Q: The target is universal stress protein F from Enterobacterales, and the binder is a nanobody. Which part of the target's surface does the nanobody cover? Residues are numbered sequentially along each chain.
Target sequence: MSKKILVPVDISEPELAQQVIPHVEGYAKQDDATIHFLAVIPDYTYFSAYGLGYTSIAPDAGEREAAAMGSLSEIIMKFSLPEDRVEKHVLSGTPKDHILQLAEDIDADVIILASHRPSMSTYLLGSNAAAVVRHAKCSVLVVR
Starting nanobody: EVQLVESGGGLVQAGGSLRLSCVASGIILSPYLNAWYRQPPGNERDWVATIFLSFKKYADSVKGRFTVSRDNAKNTLYLQMNSLEPEDTATYYCWDADLEIWGQGTLVTVSS

This is the structural model for those sequences.
């Protein structure tokens, strides 16, 4: 039974993923693991263009998913992994919630996270990493 | 203090080009969703362009002539405006989805 590894990726900071490459590749080679990459993007369902109609200005959910999947795929290309061992996931909402839920849904053996750089403002993977470490039901590797 | 500052506007002849910039101070621009709007004299603010990651969408009136881009390292949003027409005369504003704020605007005047 091959291992299942969950690798959350911040697609807004693509260079951050470089920290986890050797670890992820190690699991794929040594354990014949399936690698599940996850990008969580903001949920823009309820924002407004501040007194201007906004439905024509924002990408719809499908357009957001497609753009995020493209960004995720570009990051994944930096990894030396067989295509048949890679699964890609794009979800909208709160990163810690989706990471924990997907880890449970796939019965992940390990979650591998990059440490967030100080003062970066996007999805604050640092605080999400803390929540994931605290609540995950599987091993968590935080790479610095 | 958080603010967006547009620049690069000015007077240009029809057929000319301008590049607008929007710099965020006190905060980092959303790496996901930003937009450009414009307000022609005496009219309402109209949408011009949206960028979400690699996704770009344009109002029909500017499609093929304007290009939106973002440089996250410089914390800057750009609007490249080519083949300008007198109807492009407006104050141009940038917008950031995470902050839900507007900039002060930069005036573009296109003479015939």
């Amino acid at each position: 039974m091959s291992k299942k590894i969950l690798v959350p990726v911040d697609i807004s900071e693509p260079e951050l993923a470089q920290q986890v490459i050797p670890h992820v590749e190690g699991y794929a080679k040594q354990d014949d693991a399936t690698i599940h990459f996850l990008a969580v993007i903001p949920d823009y369902t309820y924002f407004s263009a501040y007194g201007l109609g906004y439905t024509s200005i924002a990408p719809d959910a499908g357009e957001r998913e497609a753009a995020a999947m493209g960004s995720l795929s570009e990051i994944i290309m930096k990894f030396s992994l067989p295509e048949d061992r890679v699964e890609k996931h794009v979800l909208s909402g709160t990163p810690k919630d989706h990471i924990l839920q997907l880890a449970e849904d796939i019965d992940a053996d390990v979650i591998i996270l990059a440490s967030h750089r100080p003062s970066m403002s996007t999805y604050l993977l640092g605080s999400n990493a803390a929540a994931v470490v605290r609540h995950a039901k599987c091993s968590v590797l935080v790479v610095r | 203090e958080v603010q967006l500052v547009e620049s690069g506007g000015g007077l240009v002849q029809a057929g000319g080009s301008l590049r607008l910039s929007c710099v965020a101070s006190g905060i980092i621009l959303s790496p996901y969703l930003n937009a450009w709007y414009r307000q022609p004299p005496g009219n309402e603010r109209d949408w011009v362009a949206t960028i979400f990651l690699s996704f770009k969408k344009y109002a029909d009136s500017v499609k093929g002539r304007f290009t939106v881009s973002r440089d996250n390292a410089k914390n800057t949003l750009y609007l490249q405006m080519n083949s300008l027409e007198p109807e492009d005369t407006a104050t141009y504003y940038c917008w950031d989805a995470d902050l839900e704020i507007w900039g002060q605007g930069t005036l573009v005047t296109v003479s015939s």

A: It covers a mostly greasy patch with charged and polar edges. On the target, Ile41, Pro42, Tyr44, Phe47 and Pro59 supply greasy surface, a helix adds Glu63, Arg64, Ala67 and Ala68, and a loop from Asp10 to Glu13 lies at one side. The nanobody's CDR2 loop sits centrally: Phe52 and Phe55 lie against the patch, while Thr50 and Lys57 hydrogen-bond to the backbone of Ile57 and Ser56. CDR1 and CDR3 flank it. All of this, structures and outcomes alike, is computed; no binding has been measured.

Q: The first round pairs P31D in CDR1 with A97S in CDR3. Pro31 rests on the target's Ser12, and Ala97 on its Tyr44. What happens?

A: The pair is less likely to bind, by the model, so the starting design remains the best design so far. Asp31 hydrogen-bonds to Ser12 but sits near Asp10 and Glu13, and this like charge may cost more than the bond returns. Ser97 moves to Tyr54, and Asp98 of the nanobody loses its hydrogen bond to Tyr44.

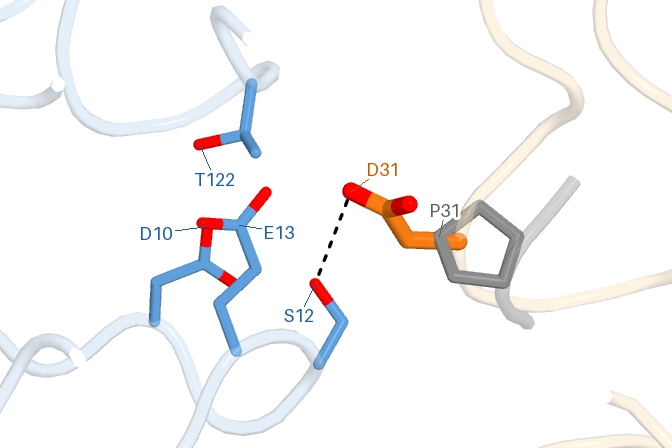
Close-up of P31D near target residues Asp10, Ser12, Glu13 and Thr122, with the old side chain gray, the new one orange and the target blue. Dashes in these pictures mark polar contacts in a single prediction; the discussion ignores those that don't recur across predictions.

Q: Next come Y32R in CDR1 and F52W in CDR2. Tyr32 lies across Ile11, Ser12, Ile41, Pro42 and Tyr44; Phe52 touches Tyr44, Pro59, Arg64 and Ala67.

A: Predicted binding is weaker, and the start is kept. The nanobody shifts on the target. Arg32 leaves the patch for slight contact with Met120 and Ser121, while Trp52 gains Ile41 but loses Tyr44 and Pro59. A charged side chain probably suits the greasy surface under position 32 poorly, though the two swaps can't be separated here.

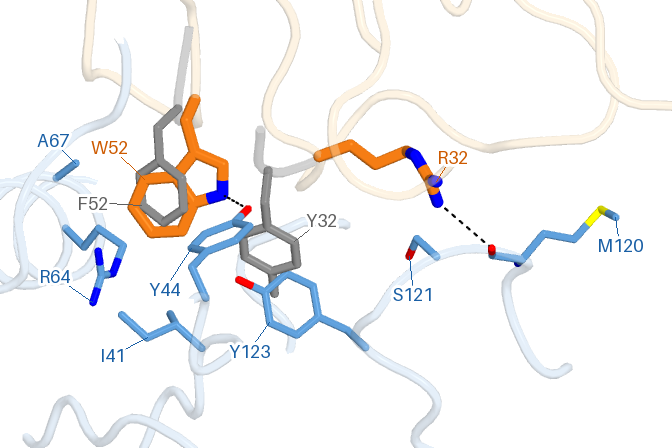
Close-up of Y32R and F52W with target residues Ile41, Tyr44, Arg64, Ala67, Met120, Ser121 and Tyr123.

Q: What about Y32K with L33Q, both in CDR1? Leu33 lies against the target's Tyr44 and Phe47.

A: This pair is predicted to bind much worse, and the start stays in place. The model can't settle on a placement, so there are no new contacts to interpret. One plausible reason is that two greasy contacts are replaced by a charged and a polar side chain.

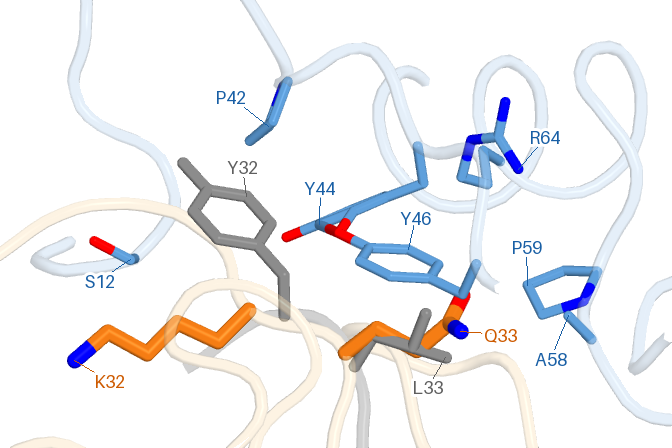
Close-up of Y32K and L33Q with target residues Ser12, Pro42, Tyr44, Tyr46, Ala58, Pro59 and Arg64.

Q: Now L33G alone, at that same leucine over Tyr44 and Phe47?

A: The swap is expected to hurt, so the start carries on. Gly33 keeps no lasting contact with the target, and the hydrogen bond from Asp98 to Tyr44 goes too. Glycine has no side chain to fill the space, which likely explains the loss.

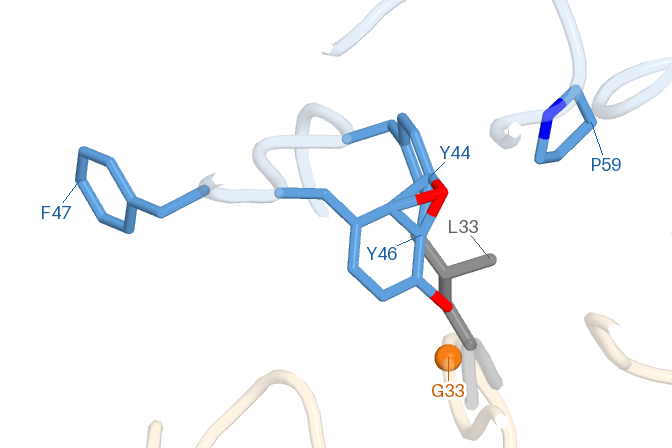
Close-up of L33G with target residues Tyr44, Tyr46, Phe47 and Pro59.

Q: Y32T is then combined with T50G. Tyr32 still spans Ile11 to Tyr44, and Thr50, in CDR2, hydrogen-bonds to the backbone of Ile57.

A: Together they are predicted to be deleterious, and the start is retained. Thr32 only grazes Tyr44, Gly50 only grazes Ala58 and Pro59, and the nanobody shifts. Leu33 gains a hydrogen bond to Tyr44 through its own backbone. Both new side chains are smaller, and glycine can't replace the side-chain hydrogen bond to Ile57.

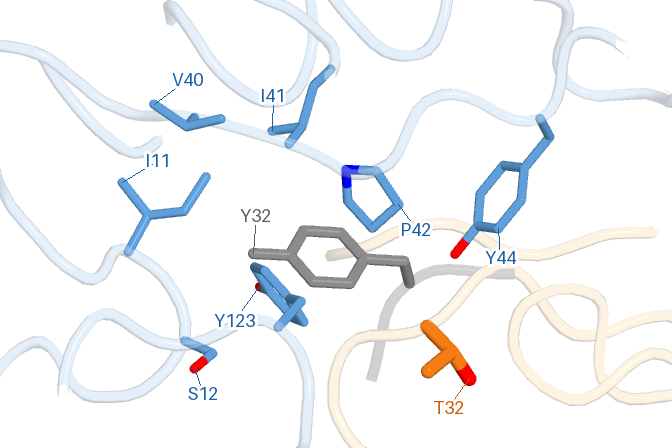
Close-up of Y32T with target residues Ile11, Ser12, Val40, Ile41, Pro42, Tyr44 and Tyr123.

Q: In the next round T50F joins F52V, both in CDR2. Thr50 holds the Ile57 backbone, and Phe52 covers Tyr44, Pro59, Arg64 and Ala67.

A: Predicted binding is far weaker, and the start is still the best design so far. No reliable placement emerges, so the contacts can't say why. Phenylalanine's side chain can't make threonine's hydrogen bond, and valine offers less surface than phenylalanine; either could contribute.

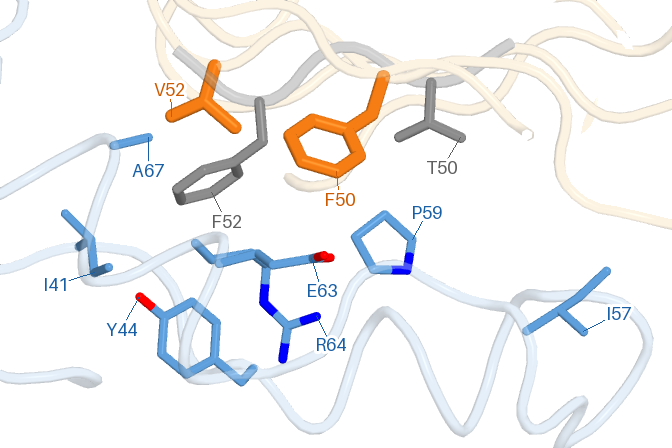
Close-up of T50F and F52V with target residues Ile41, Tyr44, Ile57, Pro59, Glu63, Arg64 and Ala67.

Q: Y32Q with W95L? Trp95, in CDR3, lies on Phe47, and Tyr32 has its broad contact as before.

A: By the model, this design is much less likely to bind, so the start remains. Gln32 keeps just a light touch on Pro42, and Leu95 meets Tyr54 instead of Phe47. Ser30 and Leu33 pick up contacts, but Asp98 loses Tyr44. Two aromatic side chains are gone at once, a likely cost to a greasy interface.

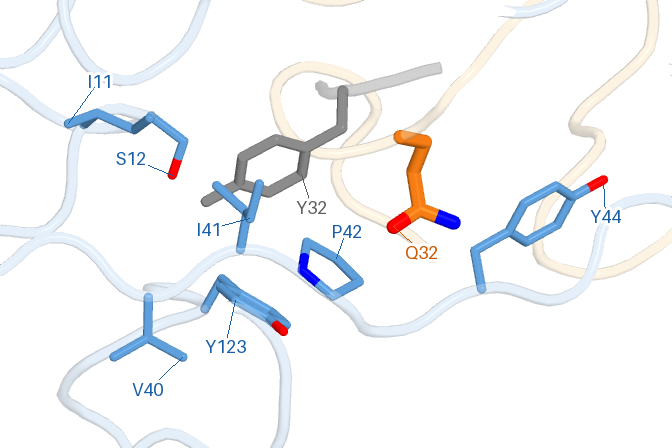
Close-up of Y32Q with target residues Ile11, Ser12, Val40, Ile41, Pro42, Tyr44 and Tyr123.

Q: Y32F and F52W keep both positions aromatic. The old residues share Tyr44, with Tyr32 reaching towards Ile11 and Phe52 towards Ala67. How does the pair do?

A: It is predicted to bind much worse, and the start is kept. Phe32 still meets Ile11, Ile41 and Pro42, and Trp52 meets Ile41, Pro59, Arg64 and Ala67, but neither touches Tyr44 any more. So much contact survives that the size of the drop isn't really explained.

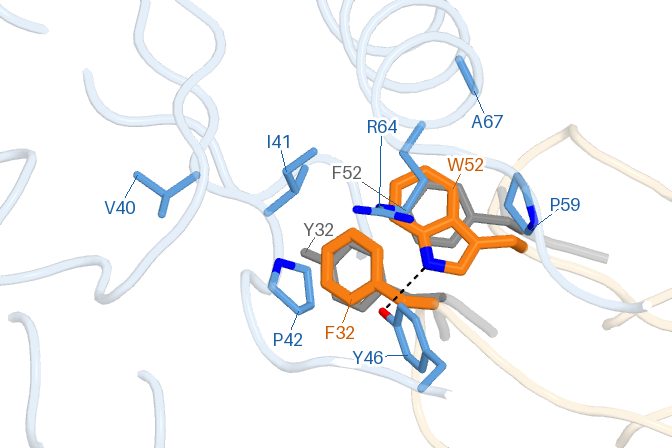
Close-up of Y32F and F52W with target residues Val40, Ile41, Pro42, Tyr46, Pro59, Arg64 and Ala67.

Q: F55W is a single swap in CDR2, where Phe55 lies on Pro59 and Glu63.

A: This one is predicted to be beneficial, and it becomes the best design so far. Trp55 keeps both contacts, adds Ala58 and hydrogen-bonds to Glu63. The hydrogen bond between Asp98 and Tyr44 is lost, yet the prediction still improves. Tryptophan is larger and, unlike phenylalanine, can hydrogen-bond, which probably suits a spot that is part greasy, part acidic.

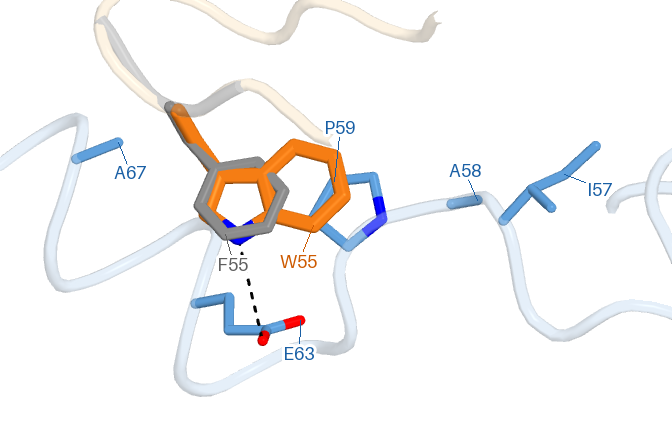
Close-up of F55W with target residues Ile57, Ala58, Pro59, Glu63 and Ala67.

Q: With Trp55 in place, Y32F and F52W are tried together again. Tyr32 now touches Ile11, Ser12, Ile41 and Pro42, while Phe52 has its original contacts.

A: The pair is expected to hurt badly, and the F55W design stays. Phe32 keeps only Ile41 and Pro42; Trp52 keeps Tyr44, Pro59 and Arg64 but loses Ala67. The lost contacts fit the direction of the result, though hardly its size.

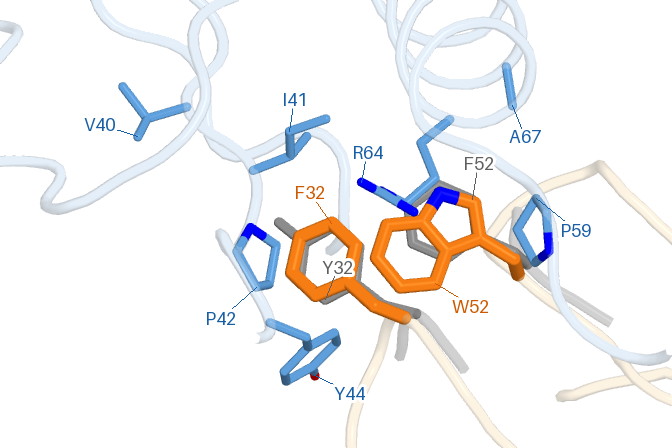
Close-up of Y32F and F52W with target residues Val40, Ile41, Pro42, Tyr44, Pro59, Arg64 and Ala67.

Q: What if F52W comes with P31V instead? Pro31 rests on Ser12, and Phe52 is as before.

A: Predicted binding is weaker again, so the F55W design is carried forward. Val31 still meets Ser12, and Trp52 holds all of Phe52's contacts and adds Ile41. The contacts don't explain the loss; the bulkier tryptophan may simply fit less comfortably.

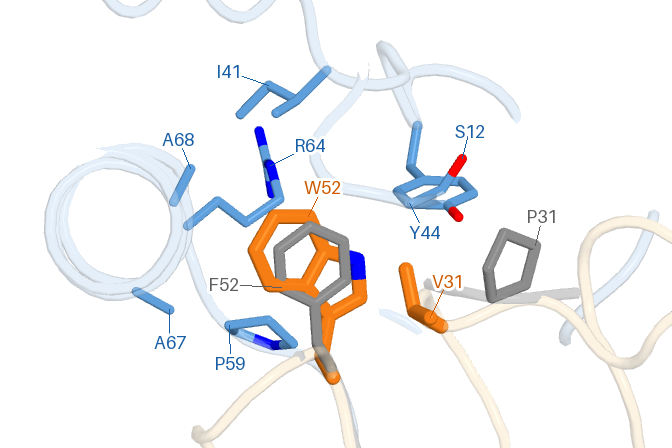
Close-up of P31V and F52W with target residues Ser12, Ile41, Tyr44, Pro59, Arg64, Ala67 and Ala68.

Q: P31V returns, now with E100D in CDR3. Pro31 touches Ser12; Glu100 has no steady contact with the target.

A: The model rates this pair more likely to bind, and it is the new best design so far. Val31 only brushes Ser12, and Asp100 touches nothing. The gains are next door: Ser30 hydrogen-bonds to Asp10 and Ser12, and Asp98 regains Tyr44. Those added polar contacts may account for the improvement, but which swap brings them is unknown.

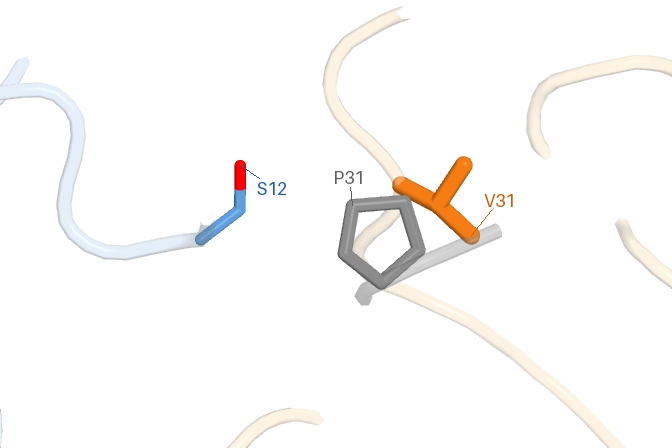
Close-up of P31V with target residue Ser12.

Q: On this design, Y32F and F52W are paired once more. Tyr32 now also hydrogen-bonds to Asp10, and Phe52 also reaches Ile41.

A: The pair is predicted to bind worse, and the design with Val31, Trp55 and Asp100 stays. Trp52 keeps its contacts and gains a hydrogen bond to Tyr44. But the nanobody shifts, and Ser30 loses its bonds to Asp10 and Ser12. Phe32 has no hydroxyl, so its bond to Asp10 goes as well; these polar losses probably outweigh the gain.

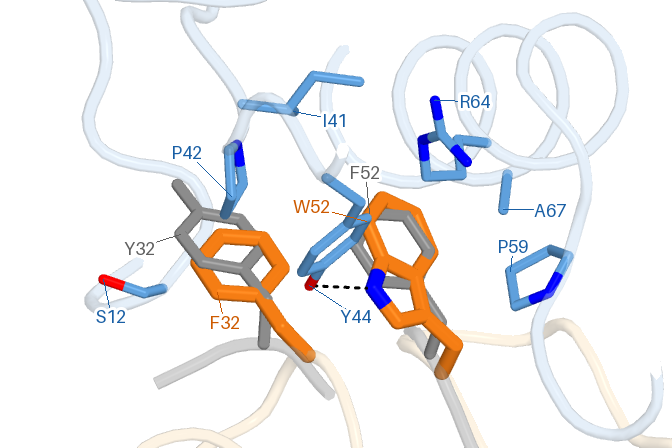
Close-up of Y32F and F52W with target residues Ser12, Ile41, Pro42, Tyr44, Pro59, Arg64 and Ala67.

Q: And Y32F with K56T? Tyr32 has the contacts just described, and Lys56, in CDR2, has none that last.

A: The pair is predicted to be roughly neutral, so the best design doesn't change. Phe32 keeps every greasy contact and loses only the bond to Asp10; Ser30 lets go of Ser12, and Thr56 touches nothing. The aromatic ring seems to matter more here than the hydroxyl, unless K56T hides a small cost.

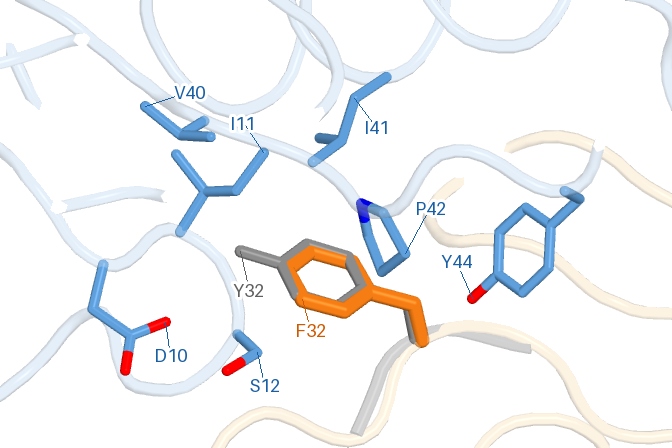
Close-up of Y32F with target residues Asp10, Ile11, Ser12, Val40, Ile41, Pro42 and Tyr44.

Q: W55S tests position 55 alone. Trp55 lies on Ala58, Pro59 and Glu63.

A: Predicted binding drops, and Trp55 is kept. Ser55 touches only Pro59, the nanobody shifts, and Ser30 loses both hydrogen bonds. Serine is probably too small to cover this surface.

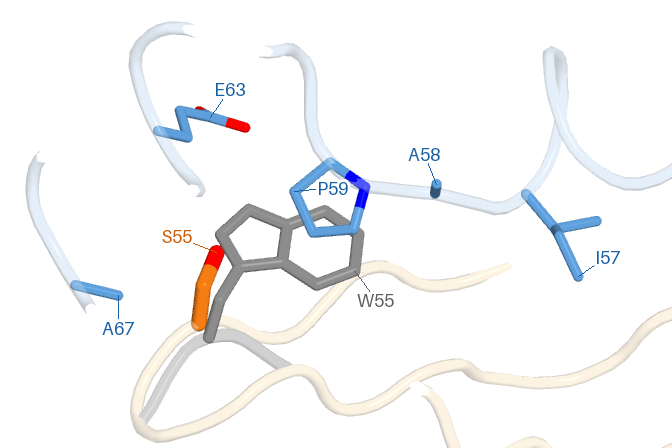
Close-up of W55S with target residues Ile57, Ala58, Pro59, Glu63 and Ala67.

Q: Finally, F52W by itself. Phe52 touches Ile41, Tyr44, Pro59, Arg64 and Ala67.

A: On its own, the swap is less likely to bind, by the model, and Phe52 stays. Trp52 keeps all five contacts and adds a hydrogen bond to Tyr44, yet the nanobody shifts, Ser30 loses Asp10 and Ser12, and Tyr32 loses Ile11. The larger side chain may disturb its neighbours more than it helps locally.

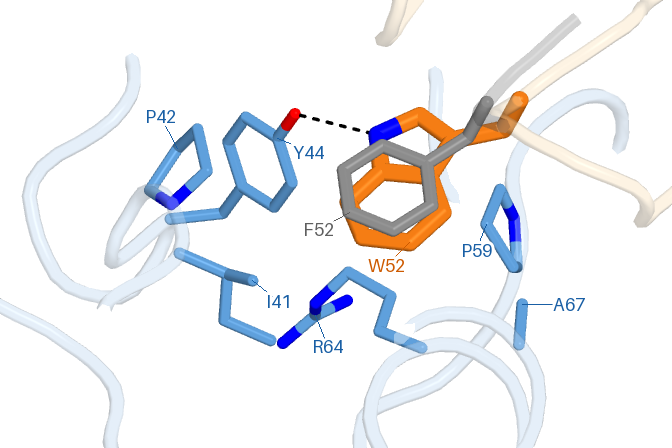
Close-up of F52W with target residues Ile41, Pro42, Tyr44, Pro59, Arg64 and Ala67.

Q: Which design ends up on top, then?

A: The one carrying P31V, F55W and E100D, which is predicted to bind better than the start.
Final nanobody: EVQLVESGGGLVQAGGSLRLSCVASGIILSVYLNAWYRQPPGNERDWVATIFLSWKKYADSVKGRFTVSRDNAKNTLYLQMNSLEPEDTATYYCWDADLDIWGQGTLVTVSS

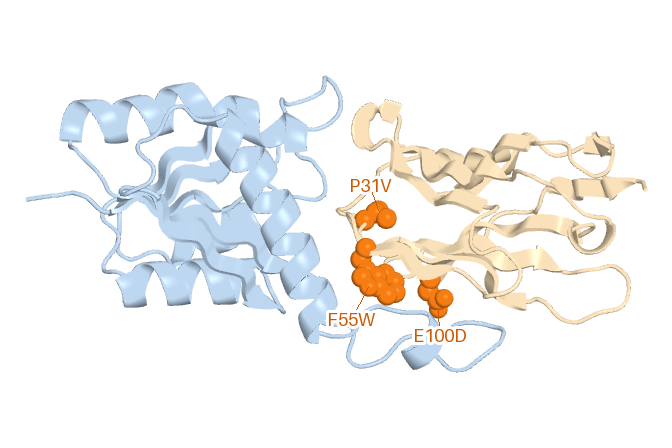
The whole final complex, with the target pale blue, the nanobody pale orange and the side chains that differ from the start shown as orange spheres.

Q: What does this target want from a binder?

A: The predictions favor a greasy, aromatic centre with hydrogen bonds around it. Position 55 has the clearest case: tryptophan beats phenylalanine, and serine loses, over Ala58, Pro59 and Glu63. Position 52 favors phenylalanine; tryptophan loses alone and in every pair, despite good contacts, and valine fails alongside T50F. Position 32 favors an aromatic ring over Ile41 and Pro42. Phenylalanine is about neutral there without F52W, while arginine, lysine, threonine and glutamine all appear in losing pairs. Leucine suits position 33, since glycine alone weakens the prediction.

Other lessons are less certain. Threonine at 50 bonds to the Ile57 backbone, and both replacements lose, but always with a partner swap. Trp95 was replaced only once, also in a pair. Valine at 31 belongs to the best design, though its share of the credit is unclear. Near Asp10 and Glu13, added negative charge looks unwise, while Ser30's hydrogen bonds look worth keeping. Above all, avoid polar or undersized side chains over the greasy patch, and don't assume that a bigger ring, or one more contact, is an improvement.